# Substitutions in a minibinder against ribosomal protein L7/L12

The target was the 50S ribosomal protein L7/L12 from Bombilactobacillus, possibly a single domain of it.

Target sequence: MNKQQILNLLGLAYKAHCVISGQDLVLKSLKQRQVEFVFLASDLSTTFLKKITSILDQYQVSFTTDFSQAELSQAIGRLRKTIAITDQGFAKRFKELTMIN

Starting binder sequence: MEEELRRAHETLERMREAVRDEPTVSGAISDILWQVPALRENPTEQRVNAVIIMLKYLISLLEAAGLRTRALRYAYREARRILRVMERIRRRMQ

Every outcome below is a prediction drawn from computed structures, and nothing was measured.

(1) The first variant changed binder serine 30 to tyrosine, aspartate 31 to histidine and tryptophan 34 to glutamate. Ser30 had grazed target Arg93, Asp31 had salt-bridged to it and touched target Leu9, and Trp34 had lain against target Lys92, Arg93 and Glu96. Computed binding went down sharply, and the starting design remained the parent. No reliable pose emerged, and the three effects could not be separated.

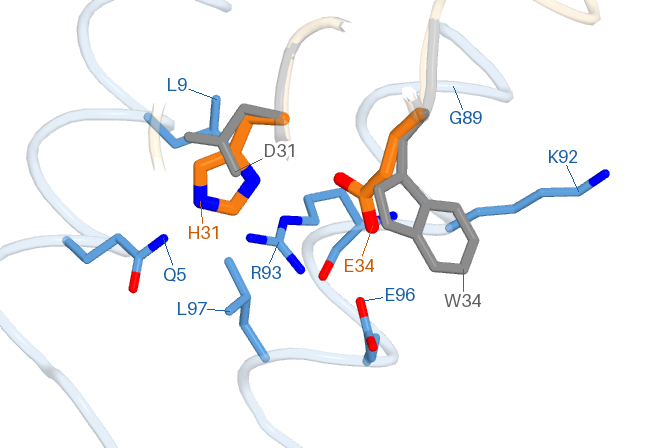
Aspartate 31 to histidine and tryptophan 34 to glutamate, overlaid on the parent's pose, with old side chains gray, new ones orange and target residues, including Leu9, Arg93 and Glu96, blue. Each close-up shows one of several predicted models, with close polar atoms joined by dashes; the description keeps to bonds found in a majority of the models.

(2) Binder alanine 50, which rested on target Phe90, was changed to valine. The modelled interaction got much weaker. The binder could not be placed with confidence, perhaps because a branched side chain did not fit against the ring.

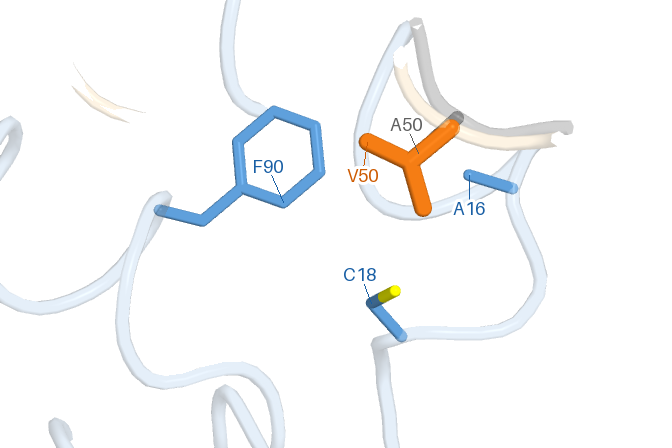
Alanine 50 to valine, beside target Ala16, Cys18 and Phe90.

(3) Glutamine 46 to arginine replaced a binder residue that touched target Cys18 and hydrogen-bonded to the backbone of target His17. Predicted affinity rose, and the variant became the parent. Arg46 formed a salt bridge with target Asp87, suggesting that a charge pair was worth more here than the neutral hydrogen bond.

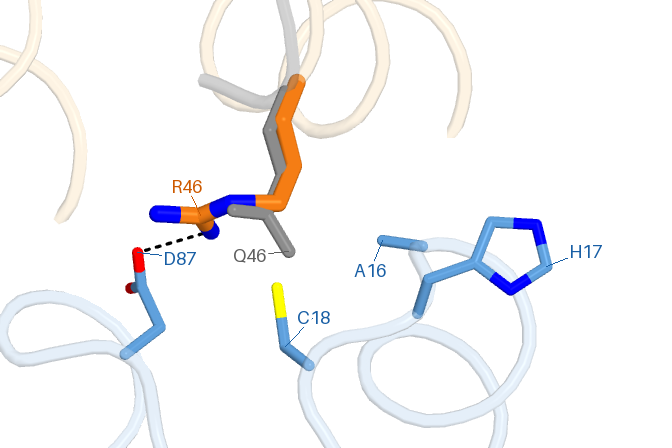
Glutamine 46 to arginine, with target His17, Cys18 and Asp87.

(4) Binder tryptophan 34, lying against target Lys92, Arg93 and Glu96, was changed to tyrosine. The predicted effect was strongly positive, and the substitution was carried forward. Tyr34 kept all three neighbours and added a hydrogen bond to Glu96. A ring tipped with a hydroxyl may have suited these long, charged side chains, at least in this parent.

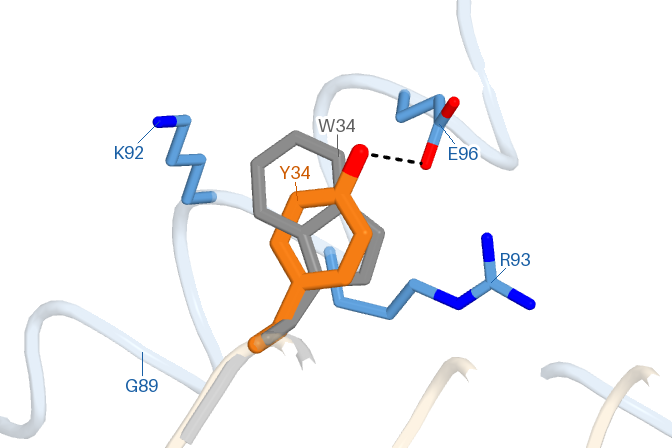
Tryptophan 34 to tyrosine, with target Lys92, Arg93 and Glu96.

(5) Glutamine 35 to isoleucine altered a binder residue that hydrogen-bonded to target Asp87 and contacted target Gly89 and Phe90. Predicted affinity fell steeply. Ile35 kept the packing but could not supply the hydrogen bond, and the Asp87 salt bridge passed from binder Arg46 to Arg47. Either change may have been costly in this background.

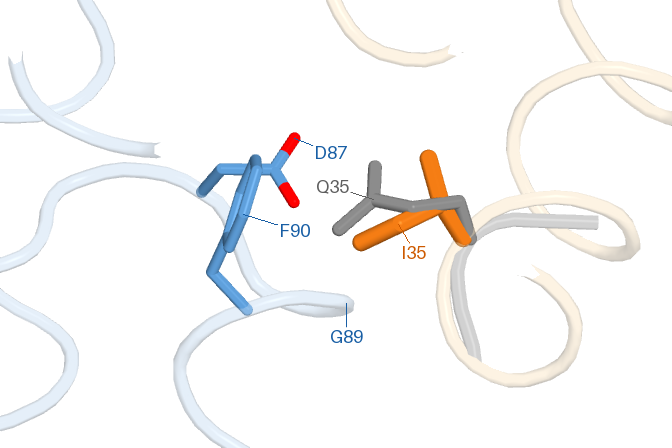
Glutamine 35 to isoleucine, with target Asp87, Gly89 and Phe90.

(6) In the binder's third helix, isoleucine 53 to alanine shortened a side chain that covered target Leu12, Lys15 and Ala16. This was predicted to be very damaging. Ala53 only brushed Leu12, and added packing between binder Tyr57 and target Asn8 apparently could not replace the lost hydrophobic surface.

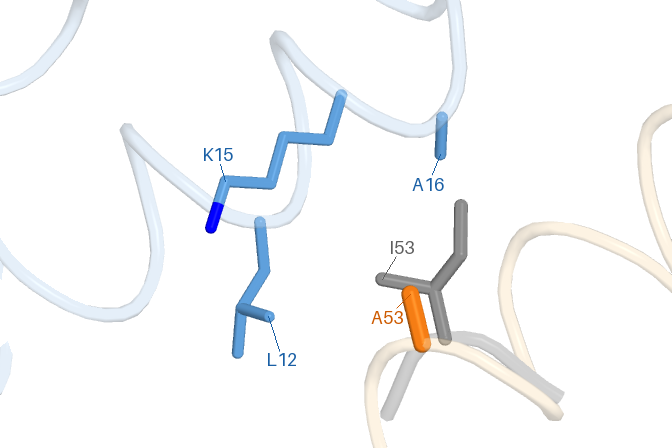
Isoleucine 53 to alanine, with target Leu12, Lys15 and Ala16.

(7) This variant combined binder glutamine 35 to isoleucine, tyrosine 57 to histidine and tyrosine 74 to phenylalanine. Gln35 had hydrogen-bonded to target Asp87 and Tyr57 to target Asn8, while Tyr74 had no lasting contact. Computed binding went far down. Ile35 and His57 retained their packing, and binder Arg47 took over the salt bridge, but both hydrogen bonds disappeared, which plausibly contributed.

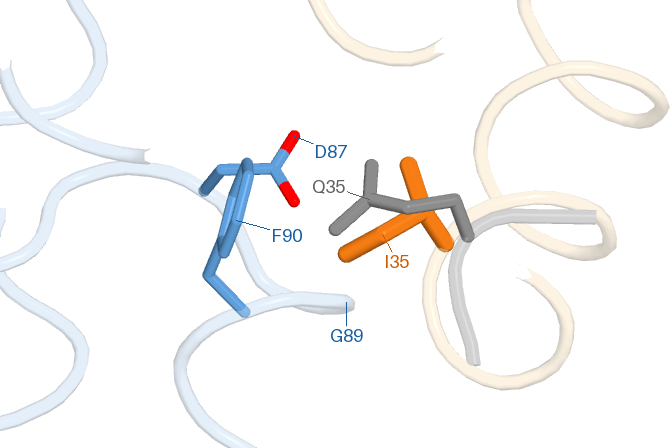
Glutamine 35 to isoleucine in variant 7, near target Asp87, Gly89 and Phe90.

(8) Glutamine 35 to isoleucine and tyrosine 57 to histidine, replacing the partners of target Asp87 and Asn8, were next joined by glutamate 87 to arginine, off the interface in the binder's fourth helix. The predicted effect was strongly negative. Contacts changed as in variant 7, and binder Arg87 found no steady partner, so the two shared substitutions were the likelier cause.

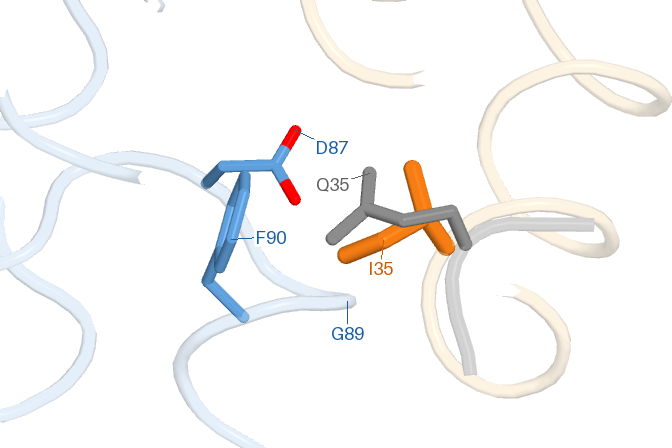
Glutamine 35 to isoleucine in variant 8, near target Asp87, Gly89 and Phe90.

(9) Two binder loop substitutions, aspartate 21 to glycine and asparagine 42 to glycine, accompanied glutamine 35 to isoleucine. Only Gln35 had consistently touched the target, at Asp87, Gly89 and Phe90. The modelled interaction became far weaker. The hydrogen bond was lost and the salt bridge shifted as in variant 5, with no apparent compensation from the glycines.

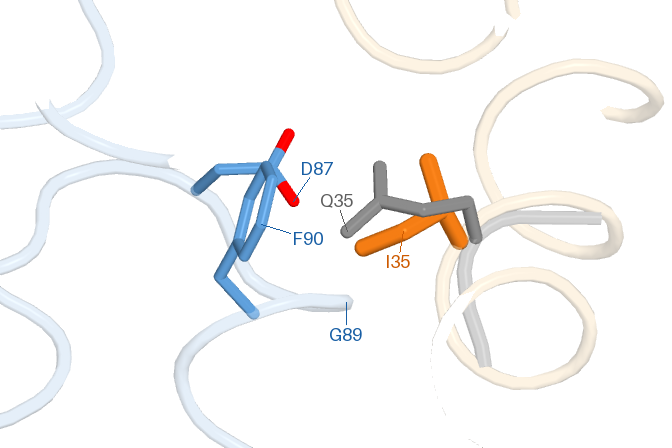
Glutamine 35 to isoleucine in variant 9, near target Asp87, Gly89 and Phe90.

(10) Asparagine 42 to glycine, at a binder loop position without steady target contact, was then made alone. Computed binding was essentially unchanged, and the parent was retained. Gly42 also stayed off the interface, making it an unlikely cause of the preceding loss.

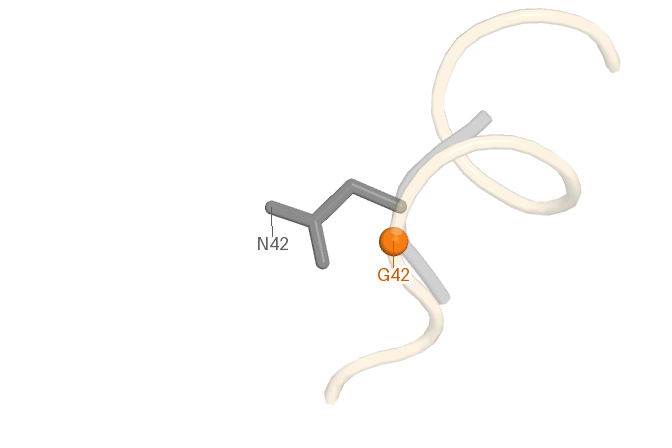
Asparagine 42 to glycine, with no target residue near enough to draw.

(11) Binder tyrosine 34, which touched target Lys92 and Arg93 and hydrogen-bonded to Glu96, was changed to leucine. Predicted affinity fell sharply. No dependable pose was obtained, though a branched, nonpolar side chain may have been a poor match for this charged patch.

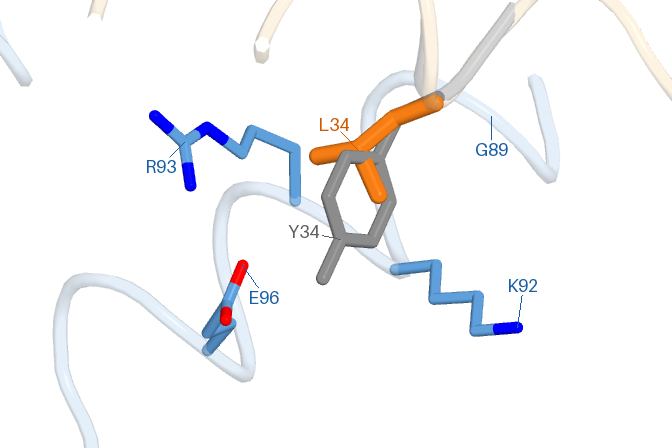
Tyrosine 34 to leucine, overlaid on the parent's pose, with target Lys92, Arg93 and Glu96.

(12) The binder next received aspartate 21 to glycine, glutamine 35 to isoleucine and proline 37 to valine. Gln35 had contacted target Asp87, Gly89 and Phe90, whereas the other two had no steady target partner. The combination was predicted to be advantageous and became the parent. Ile35 packed as before and binder Arg47 took the salt bridge, but now binder Asp31 and the Gly27 backbone also hydrogen-bonded to target Gln5. Neither Gly21 nor Val37 engaged the target. Comparison with variants 9 and 10 suggested that removing proline, which distorts helices, let the second helix settle differently, although that substitution was never tested alone.

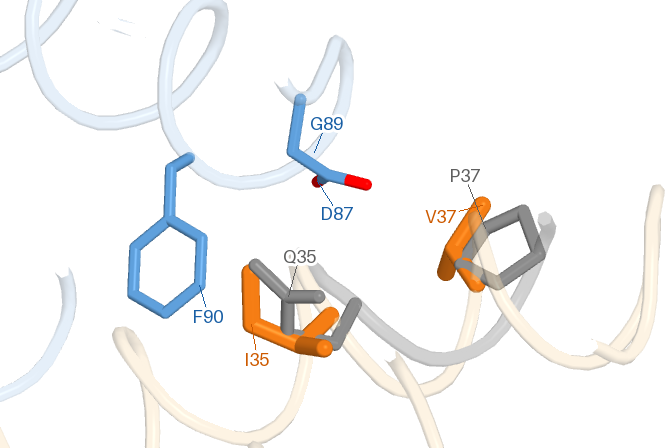
Glutamine 35 to isoleucine and proline 37 to valine, with target Asp87, Gly89 and Phe90.

(13) Aspartate 31 to glutamate lengthened the binder side chain that linked target Gln5, Leu9 and Arg93. Computed binding went down steeply. The pose became uncertain even though the charge was preserved, implying that the reach of the carboxylate mattered.

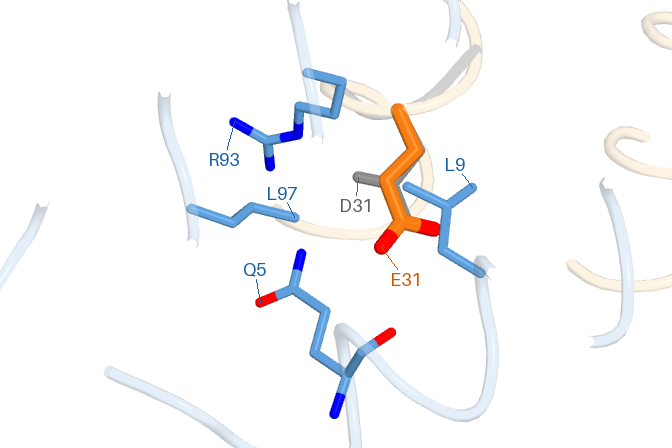
Aspartate 31 to glutamate, overlaid on the parent's pose, with target Gln5, Leu9 and Arg93.

(14) Tyrosine 34 to alanine removed the binder ring lying against target Lys92, Arg93 and Glu96. The substitution was predicted to be tolerated, with little change, and the parent kept Tyr34. Ala34 touched only Arg93, so the contacts did not explain the result. Given the earlier loss with leucine, a small residue may have been easier to accommodate than an ill-fitting one, or this parent may have depended less on the position.

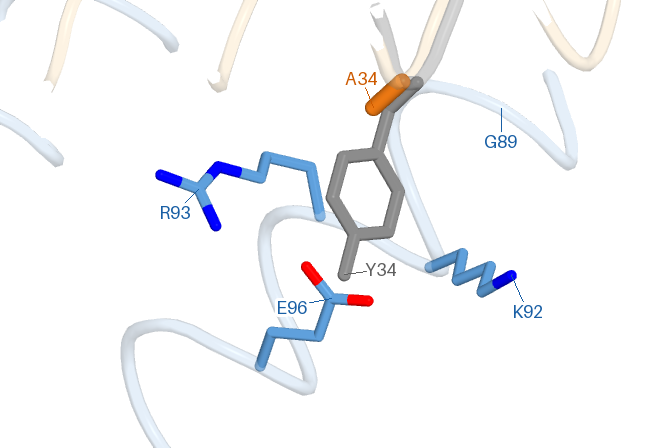
Tyrosine 34 to alanine, with target Lys92, Arg93 and Glu96.

(15) Binder aspartate 31, hydrogen-bonded to target Gln5 and paired with target Arg93, was changed to glycine. The modelled interaction weakened greatly. No trustworthy pose remained, probably because glycine offered neither side-chain interaction and may also have loosened the helix.

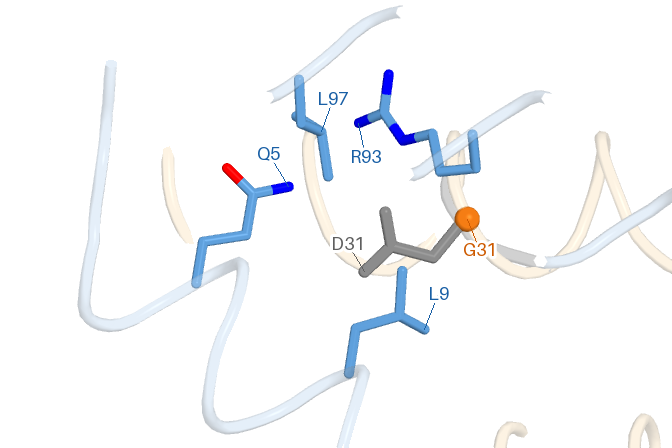
Aspartate 31 to glycine, overlaid on the parent's pose, with target Gln5, Leu9 and Arg93.

(16) Tyrosine 34 to arginine, alanine 50 to glutamate and tyrosine 57 to phenylalanine were introduced together in the binder. On the target, the old residues had respectively contacted the patch around Arg93, the Phe90 ring, and Asn8 with Leu12. The predicted effect was severely negative. The complex could not be modelled reliably. Placing a charge against Phe90 was one plausible cause, but no substitution was isolated.

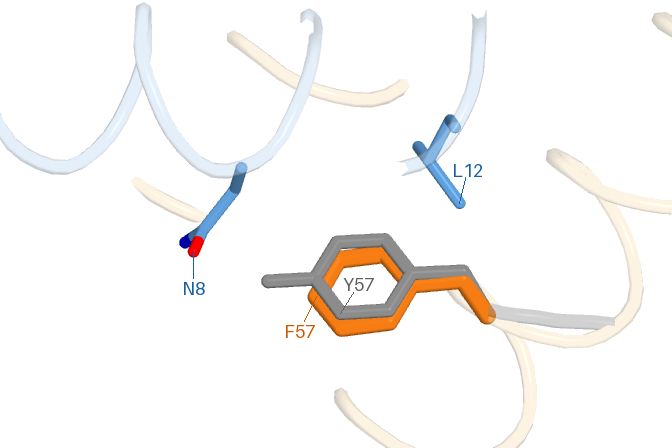
Tyrosine 57 to phenylalanine, overlaid on the parent's pose, with target Asn8 and Leu12.

(17) The binder's second helix received tyrosine 34 to serine, isoleucine 35 to valine and alanine 38 to isoleucine. Tyr34 had covered target Lys92, Arg93 and Glu96, Ile35 had met target Gly89 and Phe90, and Ala38 had skimmed Gly89. Predicted affinity fell a long way. Ser34 made only glancing contacts, Val35 kept both partners, and Ile38 reached target Gln88. Both hydrogen bonds to target Gln5 vanished, as did packing between binder Met54 and target Leu12, suggesting that the binder had shifted.

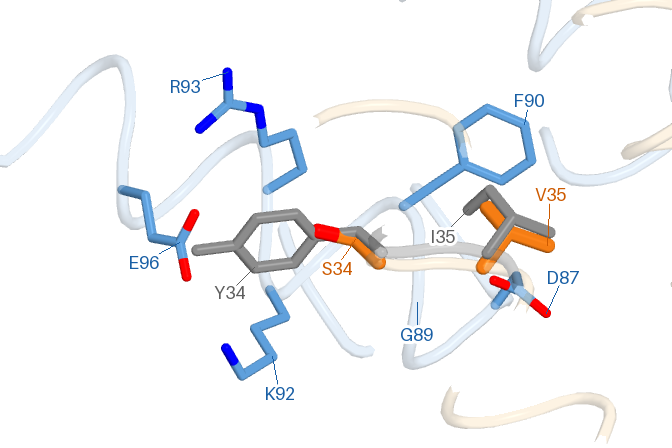
Tyrosine 34 to serine and isoleucine 35 to valine, with target Gly89, Phe90, Arg93 and Glu96.

(18) Binder alanine 50, seated against target Phe90, was changed to arginine. This was predicted to be highly damaging. As with valine, no convincing pose was found, consistent with a tight, largely nonpolar site that had little room for a bigger residue.

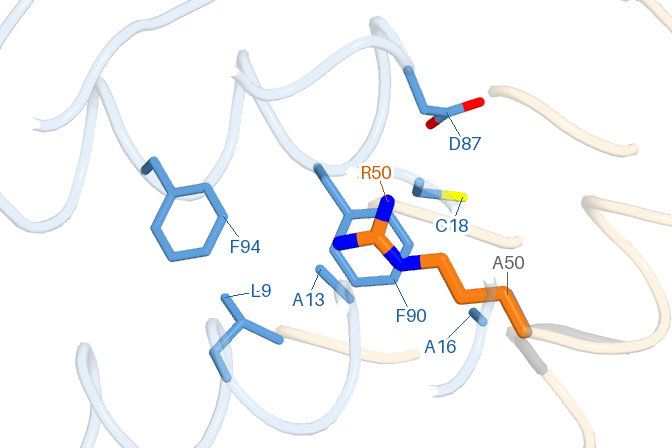
Alanine 50 to arginine, overlaid on the parent's pose, with target Ala16, Cys18, Phe90 and Phe94.

(19) Aspartate 31 to serine replaced the binder's partner for target Gln5, Leu9 and Arg93. Computed binding went down heavily. The binder's placement was again uncertain, and a short, neutral hydroxyl presumably could not stand in for the carboxylate.

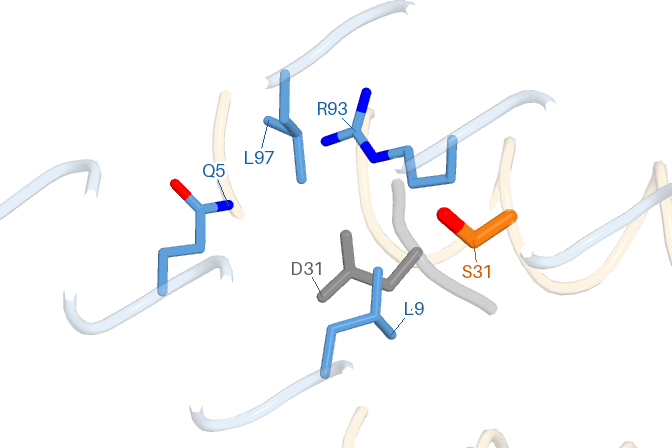
Aspartate 31 to serine, with target Gln5, Leu9 and Arg93.

Variant 12 was the best design overall, with a confidently modelled interface and far stronger predicted binding than the start. It carried aspartate 21 to glycine, tryptophan 34 to tyrosine, glutamine 35 to isoleucine, proline 37 to valine and glutamine 46 to arginine.

Final binder sequence: MEEELRRAHETLERMREAVRGEPTVSGAISDILYIVVALRENPTERRVNAVIIMLKYLISLLEAAGLRTRALRYAYREARRILRVMERIRRRMQ

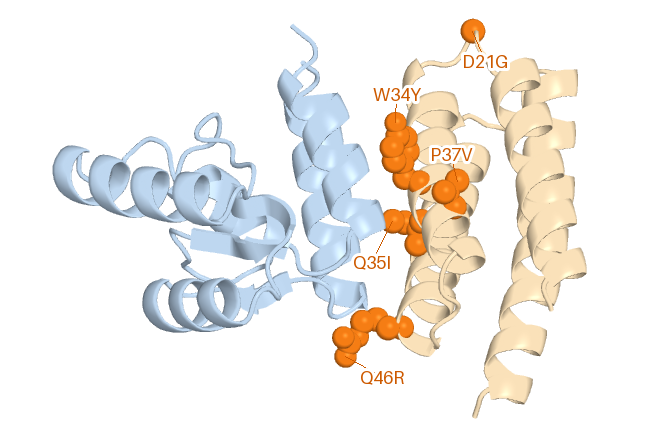
The final complex, with the target pale blue, the binder pale orange and side chains that differ from the start shown as orange spheres.

Against this target, the predictions favored two binder helices that covered target Leu12 and Phe90 with hydrophobic side chains and made polar contacts around them. On the second helix, they favored aspartate at position 31, meeting target Gln5 and Arg93, over longer or uncharged residues. Tyrosine was preferred to tryptophan or leucine at position 34, although alanine was tolerated in the final background. Isoleucine at position 35 was favored only alongside both Gly21 and Val37; otherwise, designs keeping glutamine and its hydrogen bond fared much better.

On the third helix, the predictions favored an arginine within reach of target Asp87, first Arg46 and finally Arg47. They also favored a small alanine at position 50 against target Phe90 and a bulky, hydrophobic isoleucine at position 53 against target Lys15 and Ala16. Binder Met54 and Tyr57 completed the interface, the latter hydrogen-bonding to target Asn8, although neither was varied alone. The changes most clearly disfavored were replacing Asp31, enlarging Ala50, trimming Ile53 and placing leucine at position 34.